# An antibody Fv against the UPF0235 protein DCR14_18880

Target, from Acidimicrobiales: MGSTLGPIVVADGANCRVRVRVQPGARRSEVMGVHGDELRVRIASPPVDGRANDALCAFLASVLGVKSREVEVVGGHVSRSKVLRVGASVERVCASLASWIGPDGRSGR

Starting heavy and light variable domains: VH: QVQLQQSGPGLVKPSGTLSLTCAVSGASSEIPYYLSWVRQSPGRGLEWIGGIINDGRTFYSPSLKSRVTMSVDQPKNQFSLHLTSVTAADTAVYYCARKEGIYDYWGQGTLVTVSS VL: DIQLTQSPSSLSVSVGDRVTITCRASQAIYFFLAWYQQKPGKAPKLLLYAASSKPSGVPSRFSGSGSGTDFTLTISSLQPEDFATYYCQHLYYRWFFGGGTKVEIK

Computed backbone of the complex, before any changes:
């Protein structure tokens, strides 16, 4: 098994957990990069917890190439710092994120 | 079903501009995704030209950065590639490819010949 | 920039042969390496990601190994449909391709 990109993506059996910091109320959903031990994500949704969490899961499912039901918030439901469970291996999740993040953990903007 | 349909002229004069489009169907234009342009010539194999997220953020190959622009008409899910000041070395088959997780969906390819 | 060096550039082999192709990165890329198969007139097809992980539908005869800088693709018993060109790719937001390895019938 390959190693994670640090503590951001960690194994959870055959699946994984991903630490995410969410900025709701954005015009567009986008991956902003890595900061500390969290993946930073903007979400095009009002800062209403239920809707923002649904939008986050749908967006990351598209980024990761998995079905929406395979991404769920398992920690930090009312916090900007969230933990998601993803129905894919650490290797698959890390490889999927590579297209969105430069080698130094920043988006290329 | 996600499908990528390429279009654009197959013949470009030297010093002119190569212009191609890639129309993506079967996907929401509202959810961000990554699209790459890749070319392949007999002497150079596969070469990444650049990529664009459907919200307009671009990434260009350093060797082509001065001559390439990419753009998107997001409501139409339609992407454009422009390569300026072309020479015979730019003759290649050009592909667009959509990245979804680890999987790629590729366009059919467009042979572009640079000739007078 | 990261450069990927594949070897050999071509192989002349028979059905049933064990095939080994190598890819060396100019600097450590950990497990961020993919392998692609391309047949003439077709777009490349993903075979392996994260050095050794196999997407659904890829036959068991394909396997990968390596981490850091040295990576290997192995076909344990070549089949007629495996005659193709194989590319390694470093899978970050920028796509870096190896020069390719053409696997031809002997």
């Amino acid at each position: 098994m390959g190693s994670t990109l640090g503590p951001i993506v960690v194994a959870d059996g055959a699946n994984c957990r991903v630490r995410v910091r969410v900025q709701p109320g954005a015009r567009r959903s986008e991956v902003m990069g890595v900061h500390g031990d969290e993946l930073r994500v903007r979400i095009a949704s009002p800062p209403v917890d239920g809707r923002a969490n649904d939008a986050l899961c749908a967006f990351l499912a598209s980024v990761l190439g998995v079905k929406s039901r395979e991404v769920e918030v398992v920690g930090g439901h009312v916090s900007r710092s969230k933990v998601l469970r993803v129905g894919a291996s650490v290797e698959r999740v890390c490889a999927s994120l590579a297209s969105w993040i430069g080698p130094d953990g920043r988006s290329g903007r | 079903q996600v499908q990528l349909q390429q279009s654009g002229p197959g013949l470009v004069k030297p010093s002119g501009t190569l212009s191609l489009t890639c129309a993506v169907s079967g996907a929401s234009s509202e959810i961000p995704y990554y699209l790459s342009w890749v070319r392949q010539s007999p002497g150079r194999g596969l070469e990444w030209i650049g990529g664009i997220i459907n919200d307009g953020r671009t990434f260009y190959s350093p060797s082509l950065k001065s001559r390439v622009t990419m753009s998107v008409d997001q409501p139409k899910n339609q992407f454009s590639l422009h390569l300026t000041s072309v020479t015979a070395a730019d003759t290649a088959v050009y592909y667009c490819a959509r990245k979804e997780g680890i999987y790629d969906y590729w366009g059919q390819g467009t042979l572009v010949t640079v000739s007078s | 920039d990261i450069q990927l060096t594949q070897s050999p550039s071509s192989l002349s082999v028979s059905v049933g042969d064990r095939v080994t192709i190598t890819c060396r990165a100019s600097q450590a890329i950990y497990f961020f390496l993919a392998w692609y198969q391309q047949k003439p007139g077709k777009a490349p097809k993903l075979l392996l990601y994260a050095a050794s992980s196999k997407p659904s539908g890829v036959p068991s005869r394909f396997s990968g190994s390596g981490s850091g800088t040295d990576f290997t693709l192995t076909i344990s018993s070549l089949q007629p449909e495996d005659f193709a060109t194989y590319y390694c790719q470093h899978l970050y937001y920028r796509w870096f391709f190896g020069g390719g390895t053409k696997v031809e019938i002997k």

The starting antibody lay against two helical stretches of the target, around Phe59 and from Arg92 to Ala98, and against the loop running on from Ser99. Residues are numbered sequentially along each chain. All structures and effects described here came from a predictive model and may not reflect real binding. Each step was compared with the parent, the best design up to that point.

## The first and third loops of both chains

The first step put alanine in place of heavy Pro32 and phenylalanine in place of light Tyr92. This variant was predicted to perform better against the target than the starting design. The pose shifted. Heavy Ala32 kept the proline's contact with target Trp100 but exchanged Ser29 and Phe59 for Val63. The light-chain ring, now without its hydroxyl, moved from target Gly102 and Pro103 to Ala98 and Ile101, plausibly a good nonpolar match. Neither change could be credited alone, and both were carried forward.

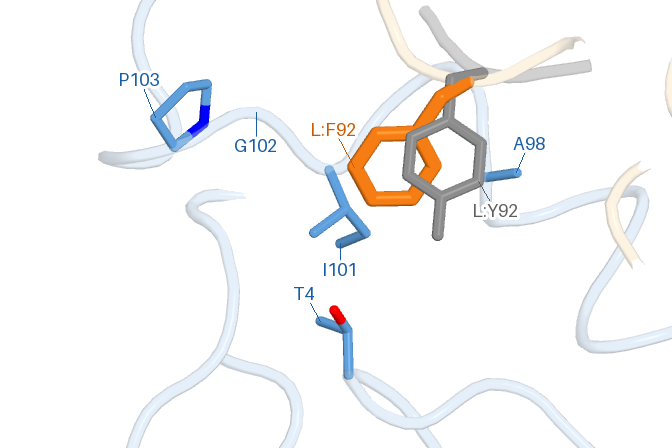
Phenylalanine in place of light Tyr92 near target Ala98, Ile101, Gly102 and Pro103, with the old side chain gray, the new one orange and target residues blue. Only one of the repeated predictions is pictured each time, with dashes for its possible hydrogen bonds; the text follows the consensus of the predictions, so the two can differ.

In silico, glycine in place of heavy Tyr103 lowered affinity sharply. The tyrosine had only grazed target Gly65 and Arg92, yet without it no reliable pose emerged. Its ring may have supported the third heavy loop, which glycine would leave more flexible. The parent was retained.

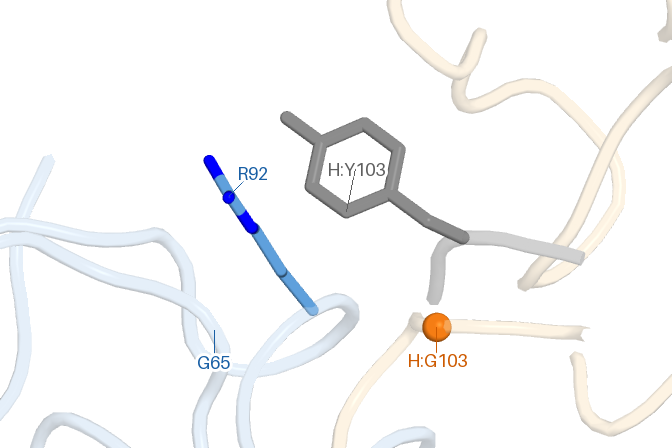
Glycine in place of heavy Tyr103, with target Gly65 and Arg92.

The binder bearing glutamate in place of light Tyr30 was modelled as engaging the target more tightly than the parent. Glutamate preserved the packing against target Gly2 and Ser3 and added a hydrogen bond to the Ser3 backbone. A carboxylate probably suited the exposed backbone amides at this end of the target. The pose shifted again, with heavy Glu30 and Ala32 forming backbone hydrogen bonds to target Ser29. This variant became the parent.

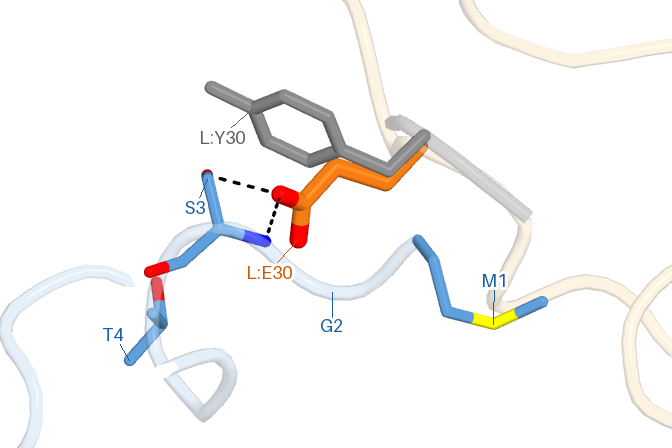
Glutamate in place of light Tyr30, beside target Met1 through Thr4.

## The target surface from Ala95 to Trp100

With tyrosine in place of light Leu91, one would expect much weaker binding than the parent's. Leucine had rested on target Ala95, and tyrosine reached Ala98 as well. The added contact did not explain the loss, though a bulky ring may have crowded the helix or the neighbouring antibody loops. Leucine stayed.

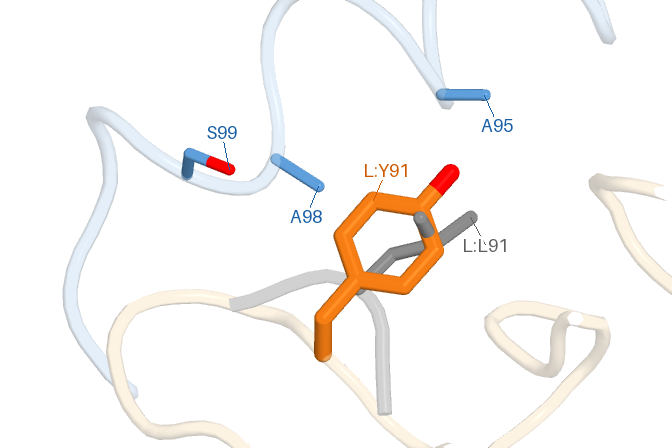
Tyrosine in place of light Leu91, with target Ala95, Ala98 and Ser99.

The variant with glutamine in place of heavy Ile53 was predicted to outperform the parent. Isoleucine by then had no consistent partner on the target. Glutamine lay against target Trp100 and hydrogen-bonded to the Ser99 backbone, suggesting that a longer side chain with a polar tip suited this spot. Heavy Ala32 also gave up its bond to target Ser29 and settled against Phe59, Val63 and Trp100. The change was carried forward.

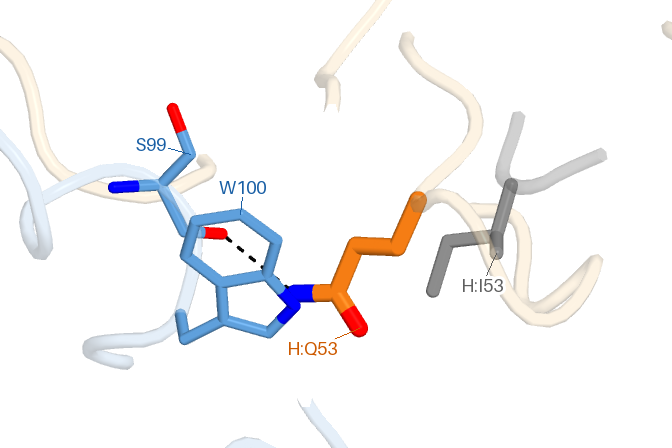
Glutamine in place of heavy Ile53 near target Ser99 and Trp100, with the old binder overlaid on the new pose.

## The third light loop

Glycine in place of light Tyr93 left the computed affinity about the same. Tyrosine had covered target Ile101, Gly102, Pro103 and Gly108, while its backbone hydrogen-bonded to that of Ile101. Glycine lost the packing, but kept this bond and added another to the backbone of target Ala98. The main chain therefore seemed to matter more than the ring. The parent was unchanged.

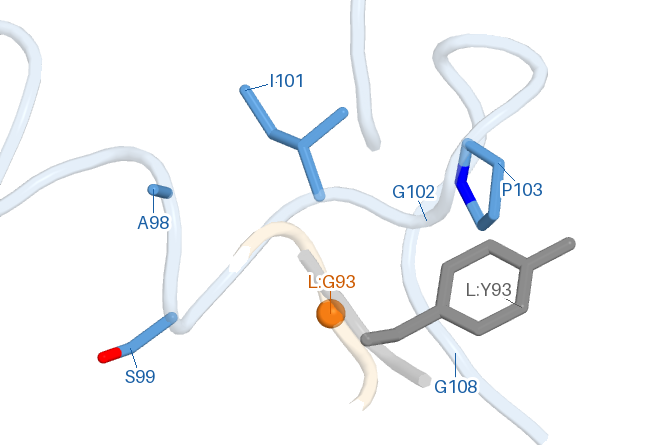
Glycine in place of light Tyr93, with target Ala98, Ile101, Gly102, Pro103 and Gly108.

The binder with phenylalanine in place of light Tyr93 was predicted to hold the target less tightly than the parent. The ring still touched target Gly102 and Gly108 but left Ile101 and Pro103, and the backbone bond switched from Ile101 to Ala98. Since glycine had been tolerated, losing the Ile101 bond was a likelier cause than losing the hydroxyl itself. Tyrosine stayed.

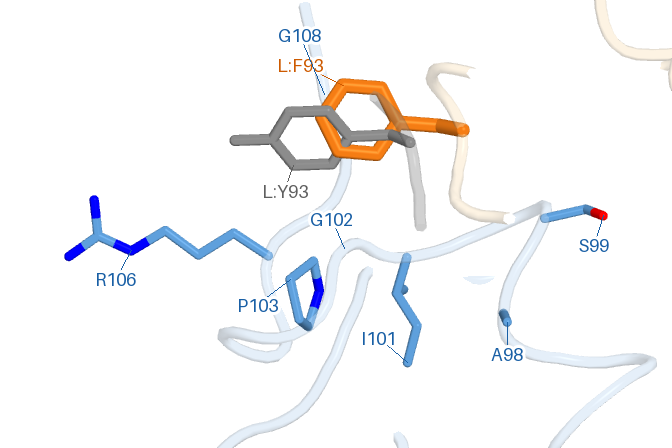
Phenylalanine in place of light Tyr93, with target Ala98, Ile101, Gly102, Pro103 and Gly108.

Tyrosine in place of light Leu91 was then tried in the parent carrying heavy Gln53, and was again expected to bind far more weakly. Leucine here scarcely touched target Ala98, whereas tyrosine pressed on both Ala95 and Ala98. The repeated result suggested limited room at this position, and the change was discarded.

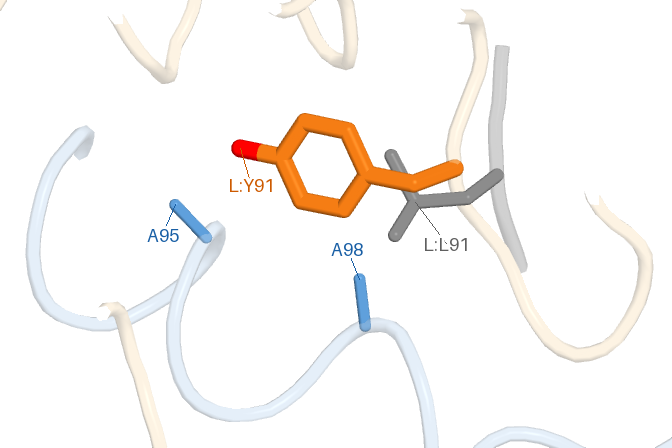
Tyrosine in place of light Leu91, facing target Ala95 and Ala98.

The variant with lysine in place of light Tyr93 performed far worse than the parent in the prediction. Lysine lay along target Ser99, Trp100 and Ile101 and hydrogen-bonded to the Trp100 backbone. However, its own backbone paired with Ala98 instead of Ile101, and heavy Gln53 lost its bond to target Ser99. The new contacts apparently came at the expense of more useful ones, and the parent stood.

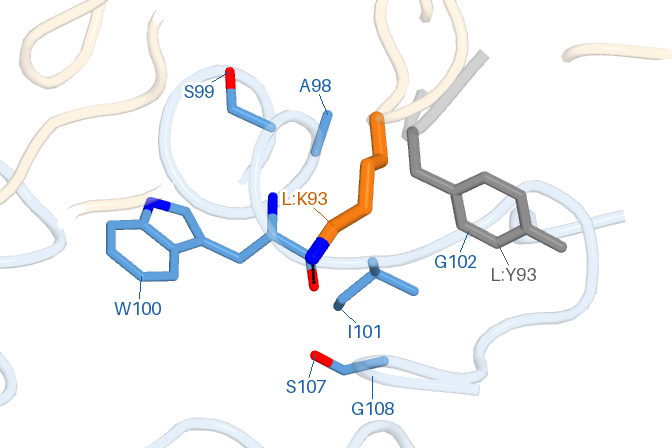
Lysine in place of light Tyr93, with target Ala98, Ser99, Trp100 and Ile101.

## Across the light and heavy contact surfaces

In silico, arginine in place of light Glu30, together with phenylalanine in place of light Tyr49, lowered affinity. In this parent, glutamate had packed against target Ser3 and Thr4 and hydrogen-bonded to both the backbone and the side chain of Thr4. Arginine kept the backbone bond, lost the other and packed against Gly2 instead. Light Phe49 still met target Arg92 but no longer Ala95. Either the charge reversal or the missing hydroxyl could have been responsible, and neither change was kept.

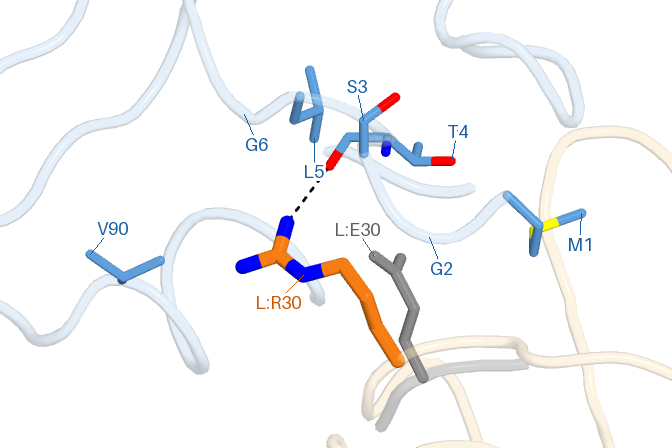
Arginine in place of light Glu30, beside target Gly2, Ser3 and Thr4.

The binder bearing tryptophan in place of light Tyr93 was modelled as gripping the target less tightly than the parent. The larger ring covered target Ile101, Gly102 and Pro103, but the backbone bond to Ile101 disappeared. Phenylalanine and lysine had also lost that bond, while glycine had kept it, which strengthened the inference that it mattered. Tyrosine remained.

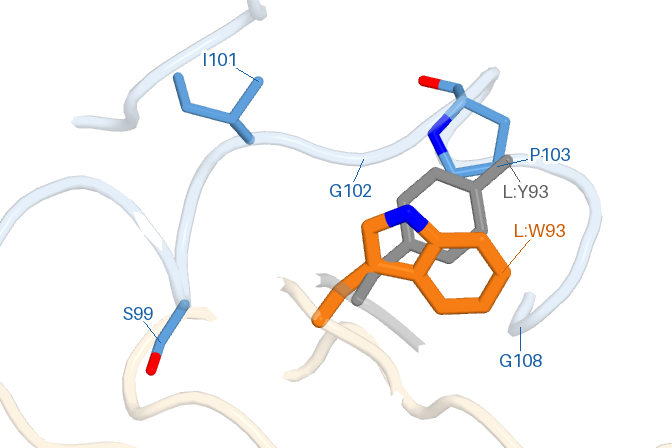
Tryptophan in place of light Tyr93, with target Ile101, Gly102, Pro103 and Gly108.

With aspartate in place of heavy Glu30, one would expect binding about as tight as the parent's. Both acids only brushed target Arg28, Ser29, Phe59 and Ser62, so shortening the side chain probably had little to disturb. Glutamate was retained.

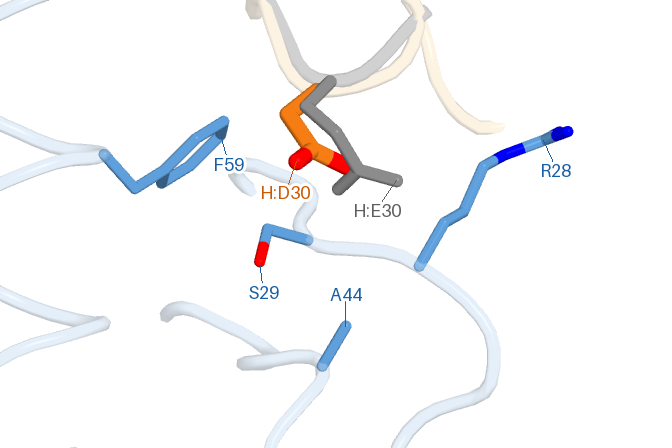
Aspartate in place of heavy Glu30, near target Arg28, Ser29 and Phe59.

The variant combining valine in place of heavy Ile102 with tyrosine in place of light Leu91 was predicted to perform far worse than the parent. The pose shifted, valine met target Ser96 where isoleucine had met Arg92, and tyrosine again lay on Ala95 and Ala98. Because this tyrosine had been so costly alone, the effect of valine could not be judged. Both changes were dropped.

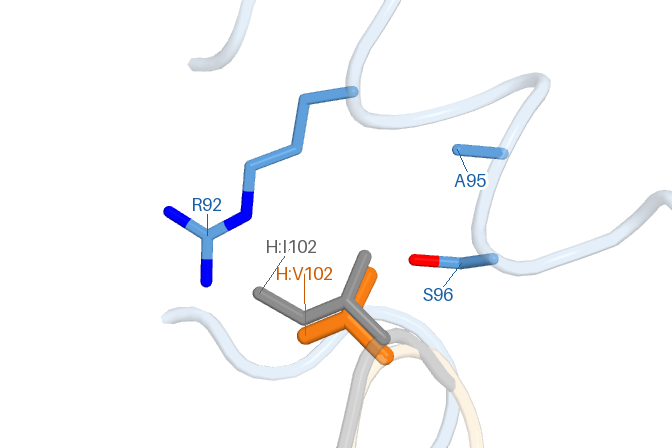
Valine in place of heavy Ile102, with target Arg92, Ala95 and Ser96.

Aspartate in place of heavy Phe59 made little difference to the computed affinity. The ring had made only glancing contact with target Gly108, and aspartate found no stable partner, even with target Arg109 nearby. This position appeared to contribute little, and the parent was kept.

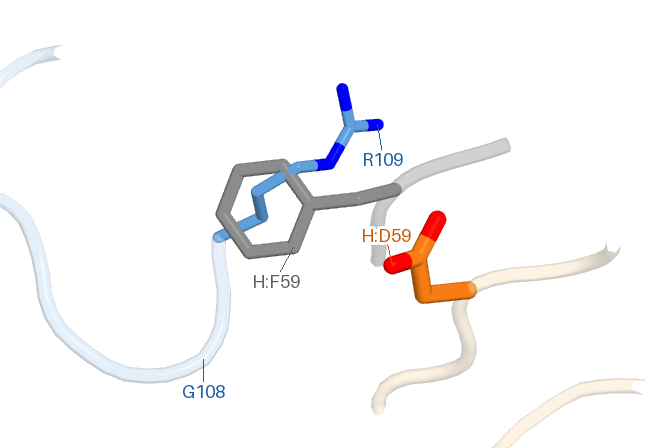
Aspartate in place of heavy Phe59, near target Gly108 and Arg109.

The binder with isoleucine in place of light Phe92 was predicted to engage the target far less tightly than the parent. Phenylalanine had spanned target Ala98 and Ile101, but isoleucine reached only Ile101. Nonpolar character alone was apparently insufficient without the reach and flat face of the ring. Phenylalanine stayed.

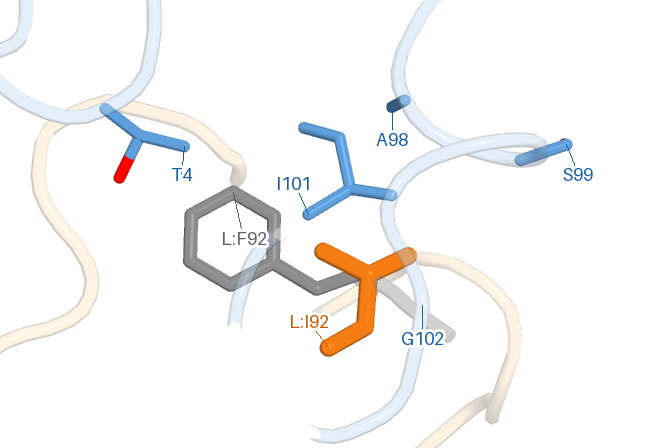
Isoleucine in place of light Phe92, with target Ala98 and Ile101.

## The resulting interface

The best design overall carried heavy Ala32 and Gln53 with light Glu30 and Phe92. It was predicted to bind far better than the starting antibody, with a confidently modelled interface.

Its sequences were: VH: QVQLQQSGPGLVKPSGTLSLTCAVSGASSEIAYYLSWVRQSPGRGLEWIGGIQNDGRTFYSPSLKSRVTMSVDQPKNQFSLHLTSVTAADTAVYYCARKEGIYDYWGQGTLVTVSS VL: DIQLTQSPSSLSVSVGDRVTITCRASQAIEFFLAWYQQKPGKAPKLLLYAASSKPSGVPSRFSGSGSGTDFTLTISSLQPEDFATYYCQHLFYRWFFGGGTKVEIK

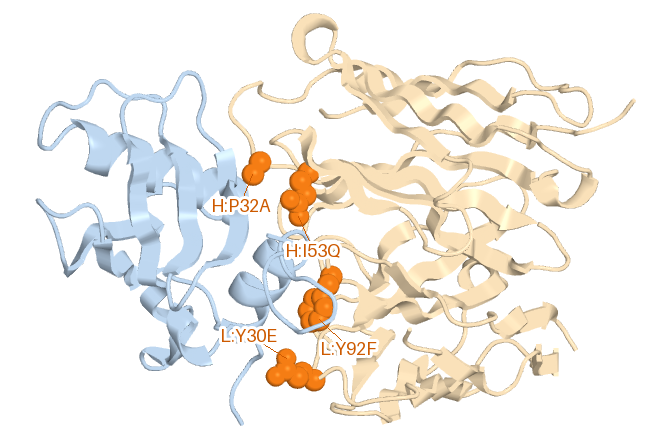
The whole final complex, with the target pale blue, the binder pale orange and the side chains that differ from the start as orange spheres.

## What the target wants from a binder

The predictions favored nonpolar packing flanked by hydrogen bonds to the target's backbone. Light Phe92 supplied an aromatic ring over target Ala98 and Ile101, supported by light Phe31 and Phe32 around target Cys94. Heavy Ala32 fitted against target Phe59, Val63 and Trp100, although its benefit was never isolated. The favored polar partners were glutamate at light 30, for target Ser3 and Thr4, and glutamine at heavy 53, for the Ser99 backbone. At light 93, tyrosine and glycine both served, apparently by preserving the backbone bond to target Ile101.

The predictions argued against tyrosine at light 91, isoleucine at light 92, and phenylalanine, tryptophan or especially lysine at light 93. They also disfavored light Arg30 combined with light Phe49. Heavy positions 30 and 59 each tolerated aspartate, but sparse contact did not guarantee such freedom: heavy Tyr103 hardly met the target, and replacing it with glycine left no dependable model of the complex.